Scientist: This site on TonB, an energy transducer from Sphingomonas, offers an exposed strand edge, nonpolar side chains and an acidic, proline-rich stretch. How does a 63-residue minibinder satisfy all of that at once?

The target sequence is MDETPPRWLRGRLNDGDYPGAVGEAGIHGTVTVKFMVWTDGRVRTCEILRSSGNPTLDDTTCRLIQKRFRYRPSLDADGHPVPAWLIENHEWVIQGG

The starting binder is MIVRVTVTADGNVQVSRPDGNDYLLAAVLPRPDGSKVIWFRVGDRRYRRVVRLRPNEHLDLEV

Modelled complex:
């Protein structure tokens, strides 16, 4: 009856996913991303709505979301899987050591 | 509290606080009739709204 949103199943971003030089600098930043969850629960497109100020953080966030994140897809009013968009903030706090 | 739903000039849907600085976790499903179903979270509460907005429009929702 009612549509349902995508439901996260698995996939994480970890501090260790950064290249060593960036991680050694004690990098902080929040990136806002928009991505599509496809009917098979995989992430298709990913774009940066608001940059963290660090292009490596931005690119890493979108790349790993597309690679790792898996969802139960959105359902339309008839119960059929359909693509839907997600908007999320991802905060990176990288220890400098 | 007030939540702002915005459709940008490029057609992107954004859900934020009214000052525009904090994006909220949100899901957006376009309907065939041109409306959009928007799910968003404020703290532990989940909300669902159906909206109809053109580019460069916004709607303030009380939650």
């Amino acid at each position: 009856m009612d549509e349902t949103p995508p439901r996260w199943l698995r996939g994480r971003l970890n501090d260790g996913d950064y290249p060593g030089a960036v991680g050694e600098a004690g990098i902080h930043g929040t990136v806002t991303v928009k991505f599509m969850v496809w009917t098979d629960g995989r992430v298709r497109t990913c774009e940066i709505l608001r940059s963290s100020g660090n292009p490596t953080l931005d690119d890493t966030t979108c790349r790993l979301i597309q690679k790792r994140f898996r969802y139960r897809p959105s359902l339309d009013a008839d119960g059929h899987p359909v693509p839907a968009w997600l908007i999320e903030n991802h905060e990176w706090v990288i220890q400098g050591g | 509290m007030i939540v702002r739903v915005t459709v940008t000039a490029d057609g992107n849907v954004q859900v934020s606080r009214p000052d525009g600085n904090d994006y909220l976790l949100a899901a957006v499903l376009p309907r065939p009739d041109g409306s959009k179903v928007i799910w968003f979270r404020v703290g532990d509460r989940r909300y669902r709204r159906v909206v109809r907005l053109r580019p460069n429009e916004h709607l303030d929702l009380e939650v």

Colleague: All structures and effects here are determined computationally, not by experiment. Initially, binder A26 and V28 pair backbone to backbone with target I87 and W85. Binder Y23 lies against target T32, L49 and R50, and binder L29 against target E3 and V82. Binder W39 covers target E3, T4 and P5, while binder R31 and R48 form salt bridges to E3.

Scientist: Each step changes the running best binder. Is W39M/R48H likely to strengthen binding?

Colleague: No, it is predicted to weaken it. On the binder's fourth and fifth strands, M39 keeps tryptophan's partners, while H48 touches target D2 and trades the E3 salt bridge for a hydrogen bond. Losing the charge or the broad ring may outweigh the new contacts with target P5 and A84.

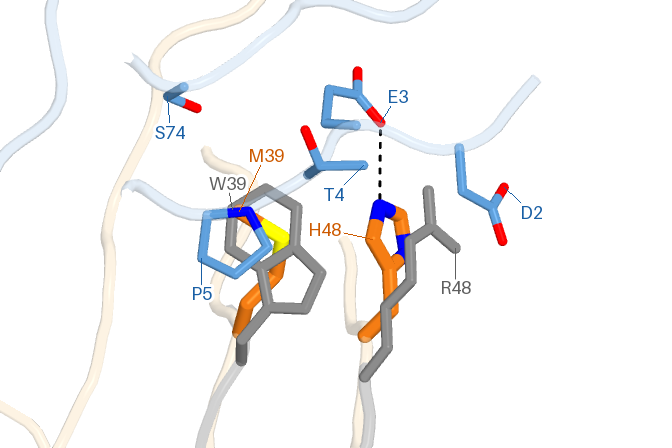
W39M/R48H near target D2, E3, T4 and P5, with old side chains gray, new ones orange and target residues blue. In every panel, a dashed line is a polar contact in that particular model; the text counts only contacts that most of the models share.

Scientist: Where does V13L/R31P land relative to the running best?

Colleague: Far below it in the predictions, with no reliable pose. Binder V13, on the second strand, only grazes target K34 and I87. Proline at 31 removes a charge partner for target E3 and a backbone NH from the third strand, making it the likelier culprit.

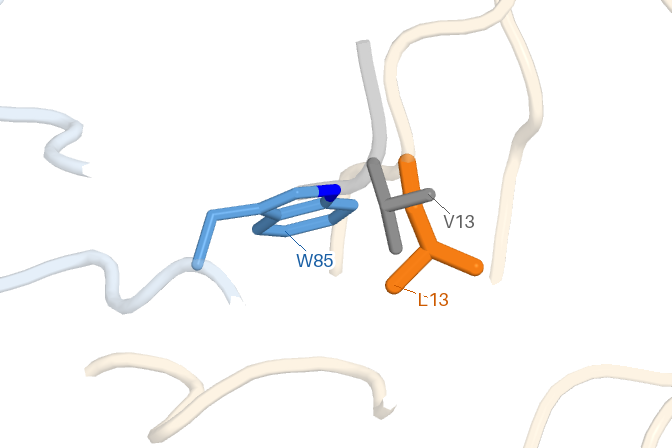
V13L with target W85.

Scientist: True or false: V13Y/L24W/R48Y makes it a weaker binder.

Colleague: True, much weaker as modelled. Binder V13 and loop residue L24 skim target I87, but their aromatic replacements find no lasting contact. Y48 gives up the salt bridge to target E3, and binder L25 leaves target E88. The added bulk seems to buy no packing.

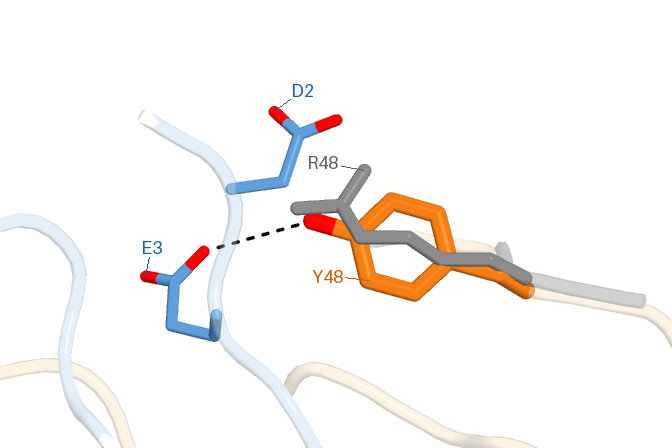
R48Y with target D2 and E3.

Scientist: Describe how L29F/R48K binds compared with the running best.

Colleague: Far more weakly, by prediction, and its placement is uncertain. Lysine keeps the positive charge, though not arginine's hydrogen-bonding geometry. Phenylalanine may fit poorly where binder L29, on the third strand, meets target E3 and V82. Either could be responsible.

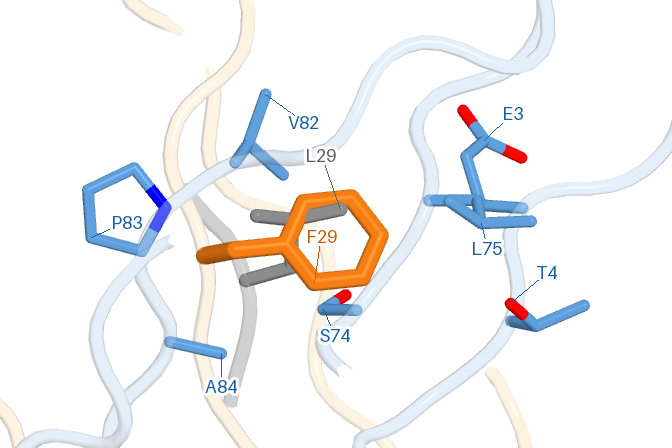
L29F near target E3, S74, V82 and A84.

Scientist: In short, what is the expected effect of Y23W/A26L?

Colleague: It is expected to enhance binding, and becomes the running best. In the binder's loop, W23 keeps tyrosine's contacts with target T32, L49 and R50 but loses a backbone hydrogen bond to N89. L26 preserves the strand pairing with target I87. Binder L25 shifts from target E88 to I87, and binder L29 and V37 pick up target A84 and E3, respectively. More nonpolar coverage plausibly helps, though neither change can take sole credit.

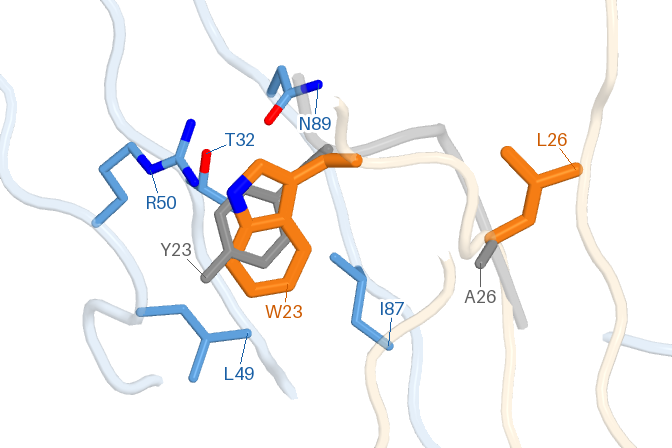
Y23W/A26L with target T32, L49, R50, I87 and N89.

Scientist: Is N21D/L25A/Y47V likely to strengthen binding?

Colleague: Yes, the predictions favor it, so all three are carried forward. Binder N21 by now only grazes target R50, whereas D21 makes a backbone hydrogen bond to it, and a negative charge may suit that neighbor. A25 gives up leucine's packing on target I87, which binder L26 takes over. Binder W23 regains the bond to target N89, although binder L29 loses target A84. Position 47, on the fifth strand, makes no steady contact either way.

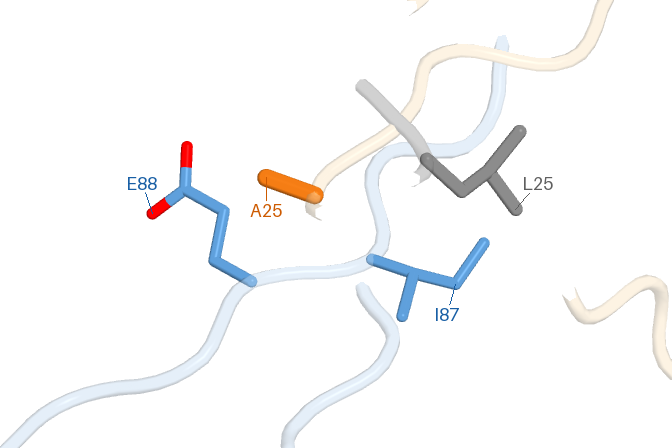
L25A near target I87 and E88, with the old binder laid onto the new pose.

Scientist: Where does L26I/V28I/L29F land?

Colleague: Far below the running best in the model, without a dependable pose. All three sit on the binder strand that pairs with target I87 and W85. Side-chain swaps leave the backbone donors and acceptors intact, so altered shape is the more plausible trouble.

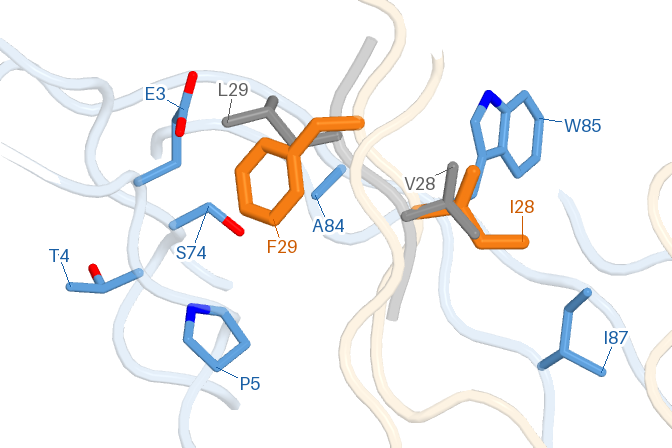
L29F and V28I near target E3, A84, W85 and I87.

Scientist: True or false: A25G/L29M weakens binding.

Colleague: True, it is predicted to be weaker. M29 still meets target E3 and V82, G25 still brushes I87 and E88, and binder R46 gains target P5. The contacts don't explain the drop, though both new residues are more flexible.

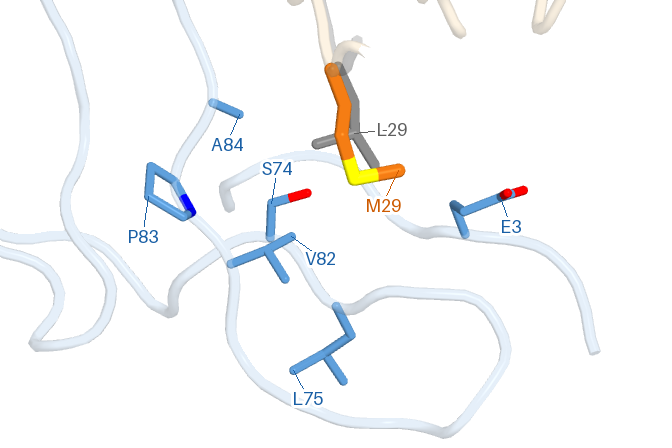
L29M near target E3, V82 and A84.

Scientist: How does L29D/R31K bind compared with the running best?

Colleague: Much more weakly, as computed, with no trustworthy pose. Aspartate replaces the leucine beside target V82 and E3, where its charge could be repelled. Lysine may also bridge to E3 less well than binder R31 does.

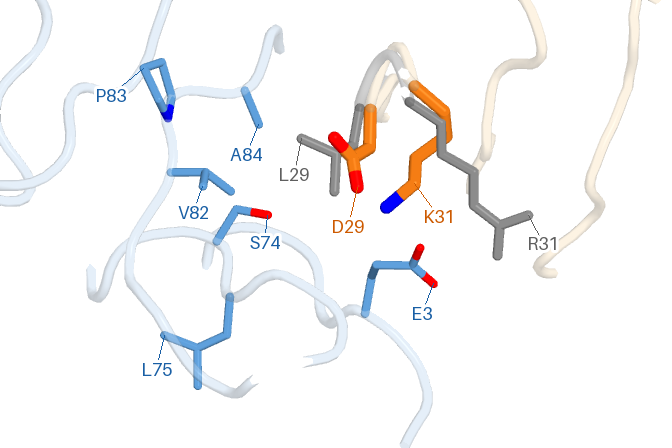
L29D/R31K near target E3 and V82, with the variant laid onto the earlier design's pose.

Scientist: Briefly, what should D21H/L29F do?

Colleague: It is expected to diminish binding sharply, and no clear pose emerges. Histidine removes the negative charge near target R50. Every variant so far with F29 lacks a reliable pose, which casts suspicion on that ring, although it never appears alone.

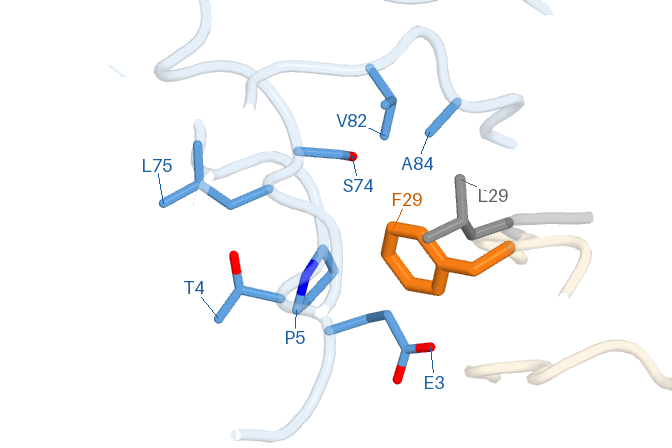
L29F near target E3, T4, P5 and V82.

Scientist: Is D21Y/L29Y likely to strengthen binding?

Colleague: No, the model has it far weaker. Y29 keeps target E3 and V82 and even reaches D76, so a ring can be accommodated there. But Y21 loses the bond to target R50 and finds no other partner, which may be the larger cost.

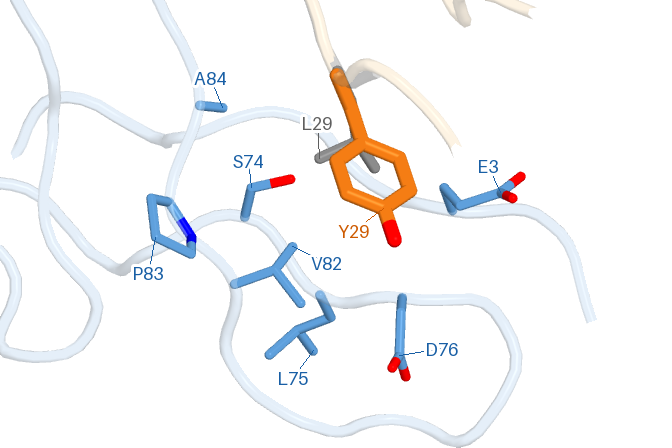
L29Y near target E3, D76 and V82.

Scientist: Where does L24F/R31A land?

Colleague: Far below the running best by prediction, with its position on the target unresolved. Binder L24 has no steady contact to lose, whereas alanine at 31 cannot bridge to target E3. That points tentatively to the missing arginine.

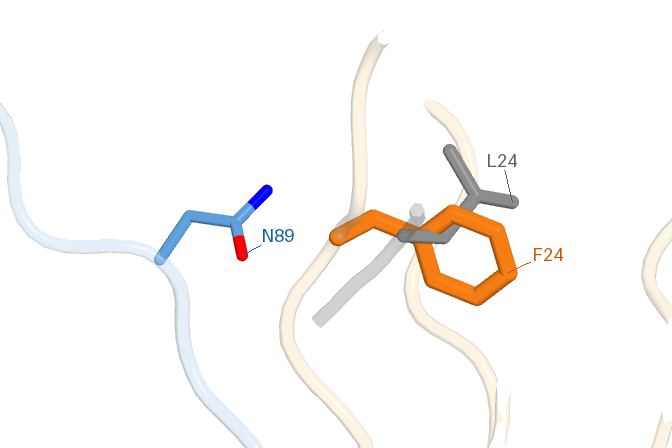
L24F with target N89.

Scientist: True or false: A25L/V37A weakens binding.

Colleague: True, greatly so in the model, which settles on no convincing pose. Leucine restores bulk to the loop beside target I87 and E88, while alanine trims the fourth-strand valine resting on target E3. Either might unsettle the fit.

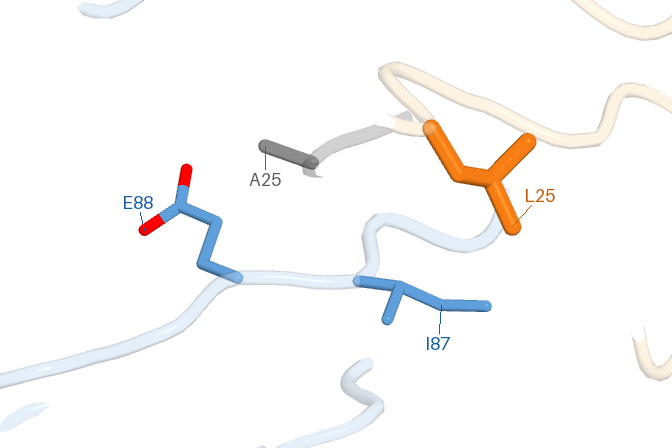
A25L with target I87 and E88.

Scientist: Describe the binding of V28A/R31H/R48Q against the running best.

Colleague: It is predicted to bind more weakly. A28 keeps the backbone pairing with target W85. H31 touches and hydrogen-bonds to target E3, but without a salt bridge. Q48 hardly reaches E3, whereas R48 in the running best bridges to both D2 and E3. Lost charge pairing is a reasonable explanation.

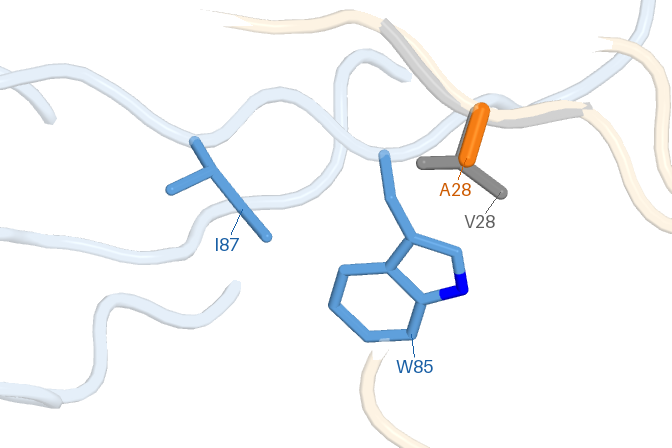
V28A with target W85 and I87.

Scientist: What is the expected effect of D21P/R48H, in short?

Colleague: Binding is expected to fall steeply. P21 loses the bond to target R50, and H48 loses hold of target D2 and E3. Binder W23 gains target I87, apparently too little to offset polar losses at both ends of the site.

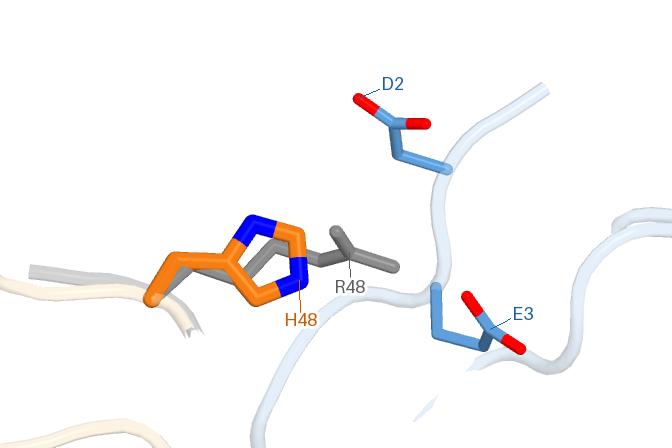
R48H with target D2 and E3.

Scientist: Is A25L/L26V likely to strengthen binding?

Colleague: No, it is predicted to weaken it greatly. L25 rests against target E88, and V26 keeps both the pairing and the packing with target I87. The contacts don't account for so large a loss, though the shorter valine may cover I87 less well.

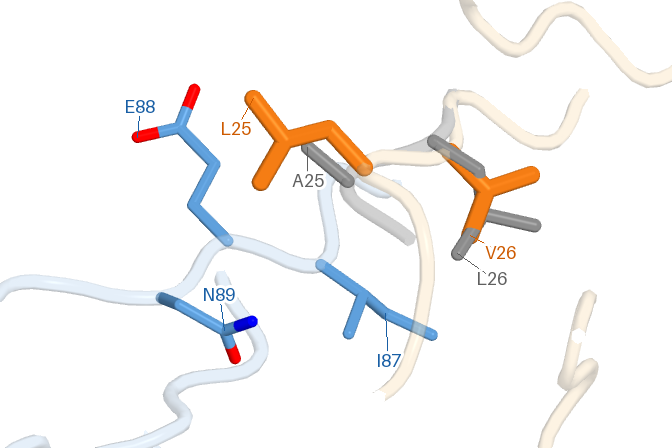
A25L/L26V with target I87, E88 and N89.

Scientist: Where does A25P/W39D land?

Colleague: Far below the running best, as computed, with no credible pose. Proline constrains the binder's loop just before the pairing strand. Aspartate replaces the ring covering target E3, T4 and P5 with a small charge that E3 could repel.

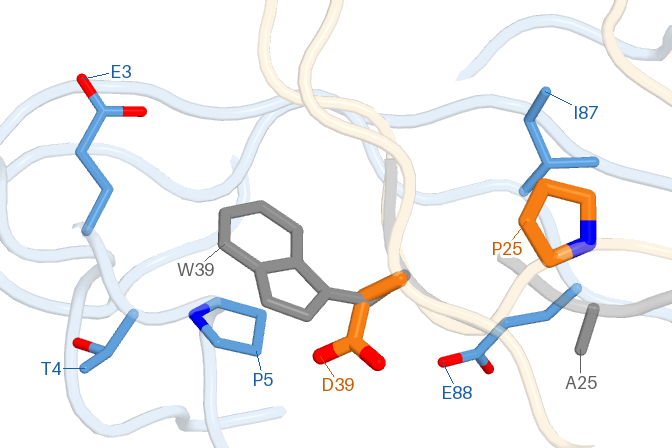
A25P/W39D with target E3, T4, P5, I87 and E88.

Scientist: True or false: Q14L/H58Y weakens binding.

Colleague: False, it is predicted to bind more strongly, and both changes are kept. On the second strand, binder Q14 has no steady contact, while L14 lightly touches target L49 and I87, perhaps extending the nonpolar patch. Position 58, on the sixth strand, has no steady contact before or after, so contacts explain the gain only partly.

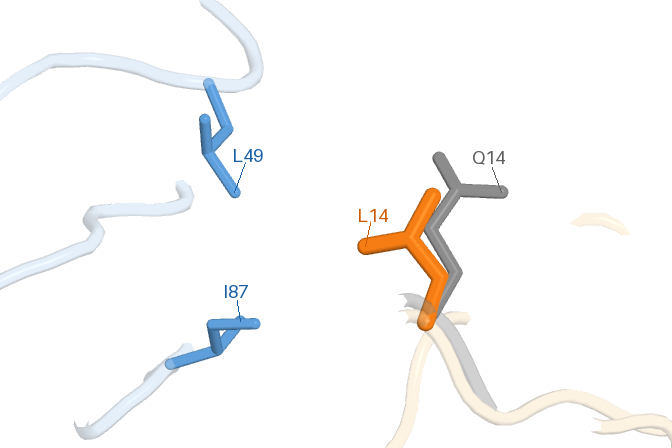
Q14L with target L49 and I87.

Scientist: Which design is best overall?

Colleague: That one, which carries Q14L/N21D/Y23W/L25A/A26L/Y47V/H58Y. It is predicted to bind far better than the start, with a confidently modelled interface.

Its sequence is MIVRVTVTADGNVLVSRPDGDDWLALAVLPRPDGSKVIWFRVGDRRVRRVVRLRPNEYLDLEV

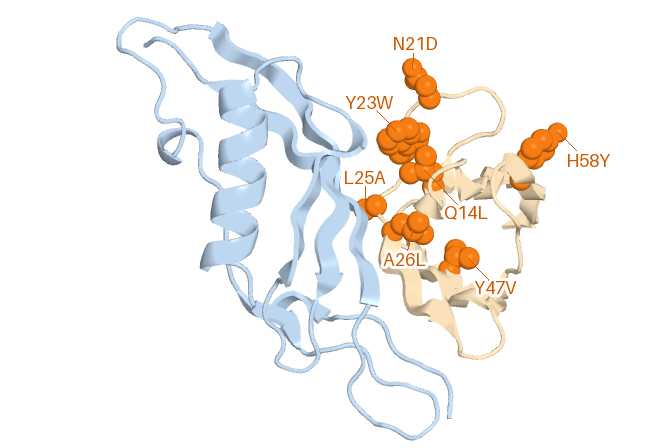
The final complex, with the target pale blue, the binder pale orange and side chains that differ from the start as orange spheres.

Scientist: So what does this target want from a binder?

Colleague: The predictions favor backbone pairing from binder positions 26 and 28 to target I87 and W85, with leucine at 26 also covering I87. They favor tryptophan at 23 over target T32, L49 and R50, aspartate at 21 near R50, and a small alanine at 25. Binder N12, never varied, hydrogen-bonds to target K34. At the acidic end, they favor binder R31 and R48 as charge partners for target E3, with binder L29, V37 and W39 packing around it.

They disfavor replacing either arginine, swapping out L29 or W39, and putting proline at 21, 25 or 31. Since every step combines changes, these preferences for individual positions remain inferences.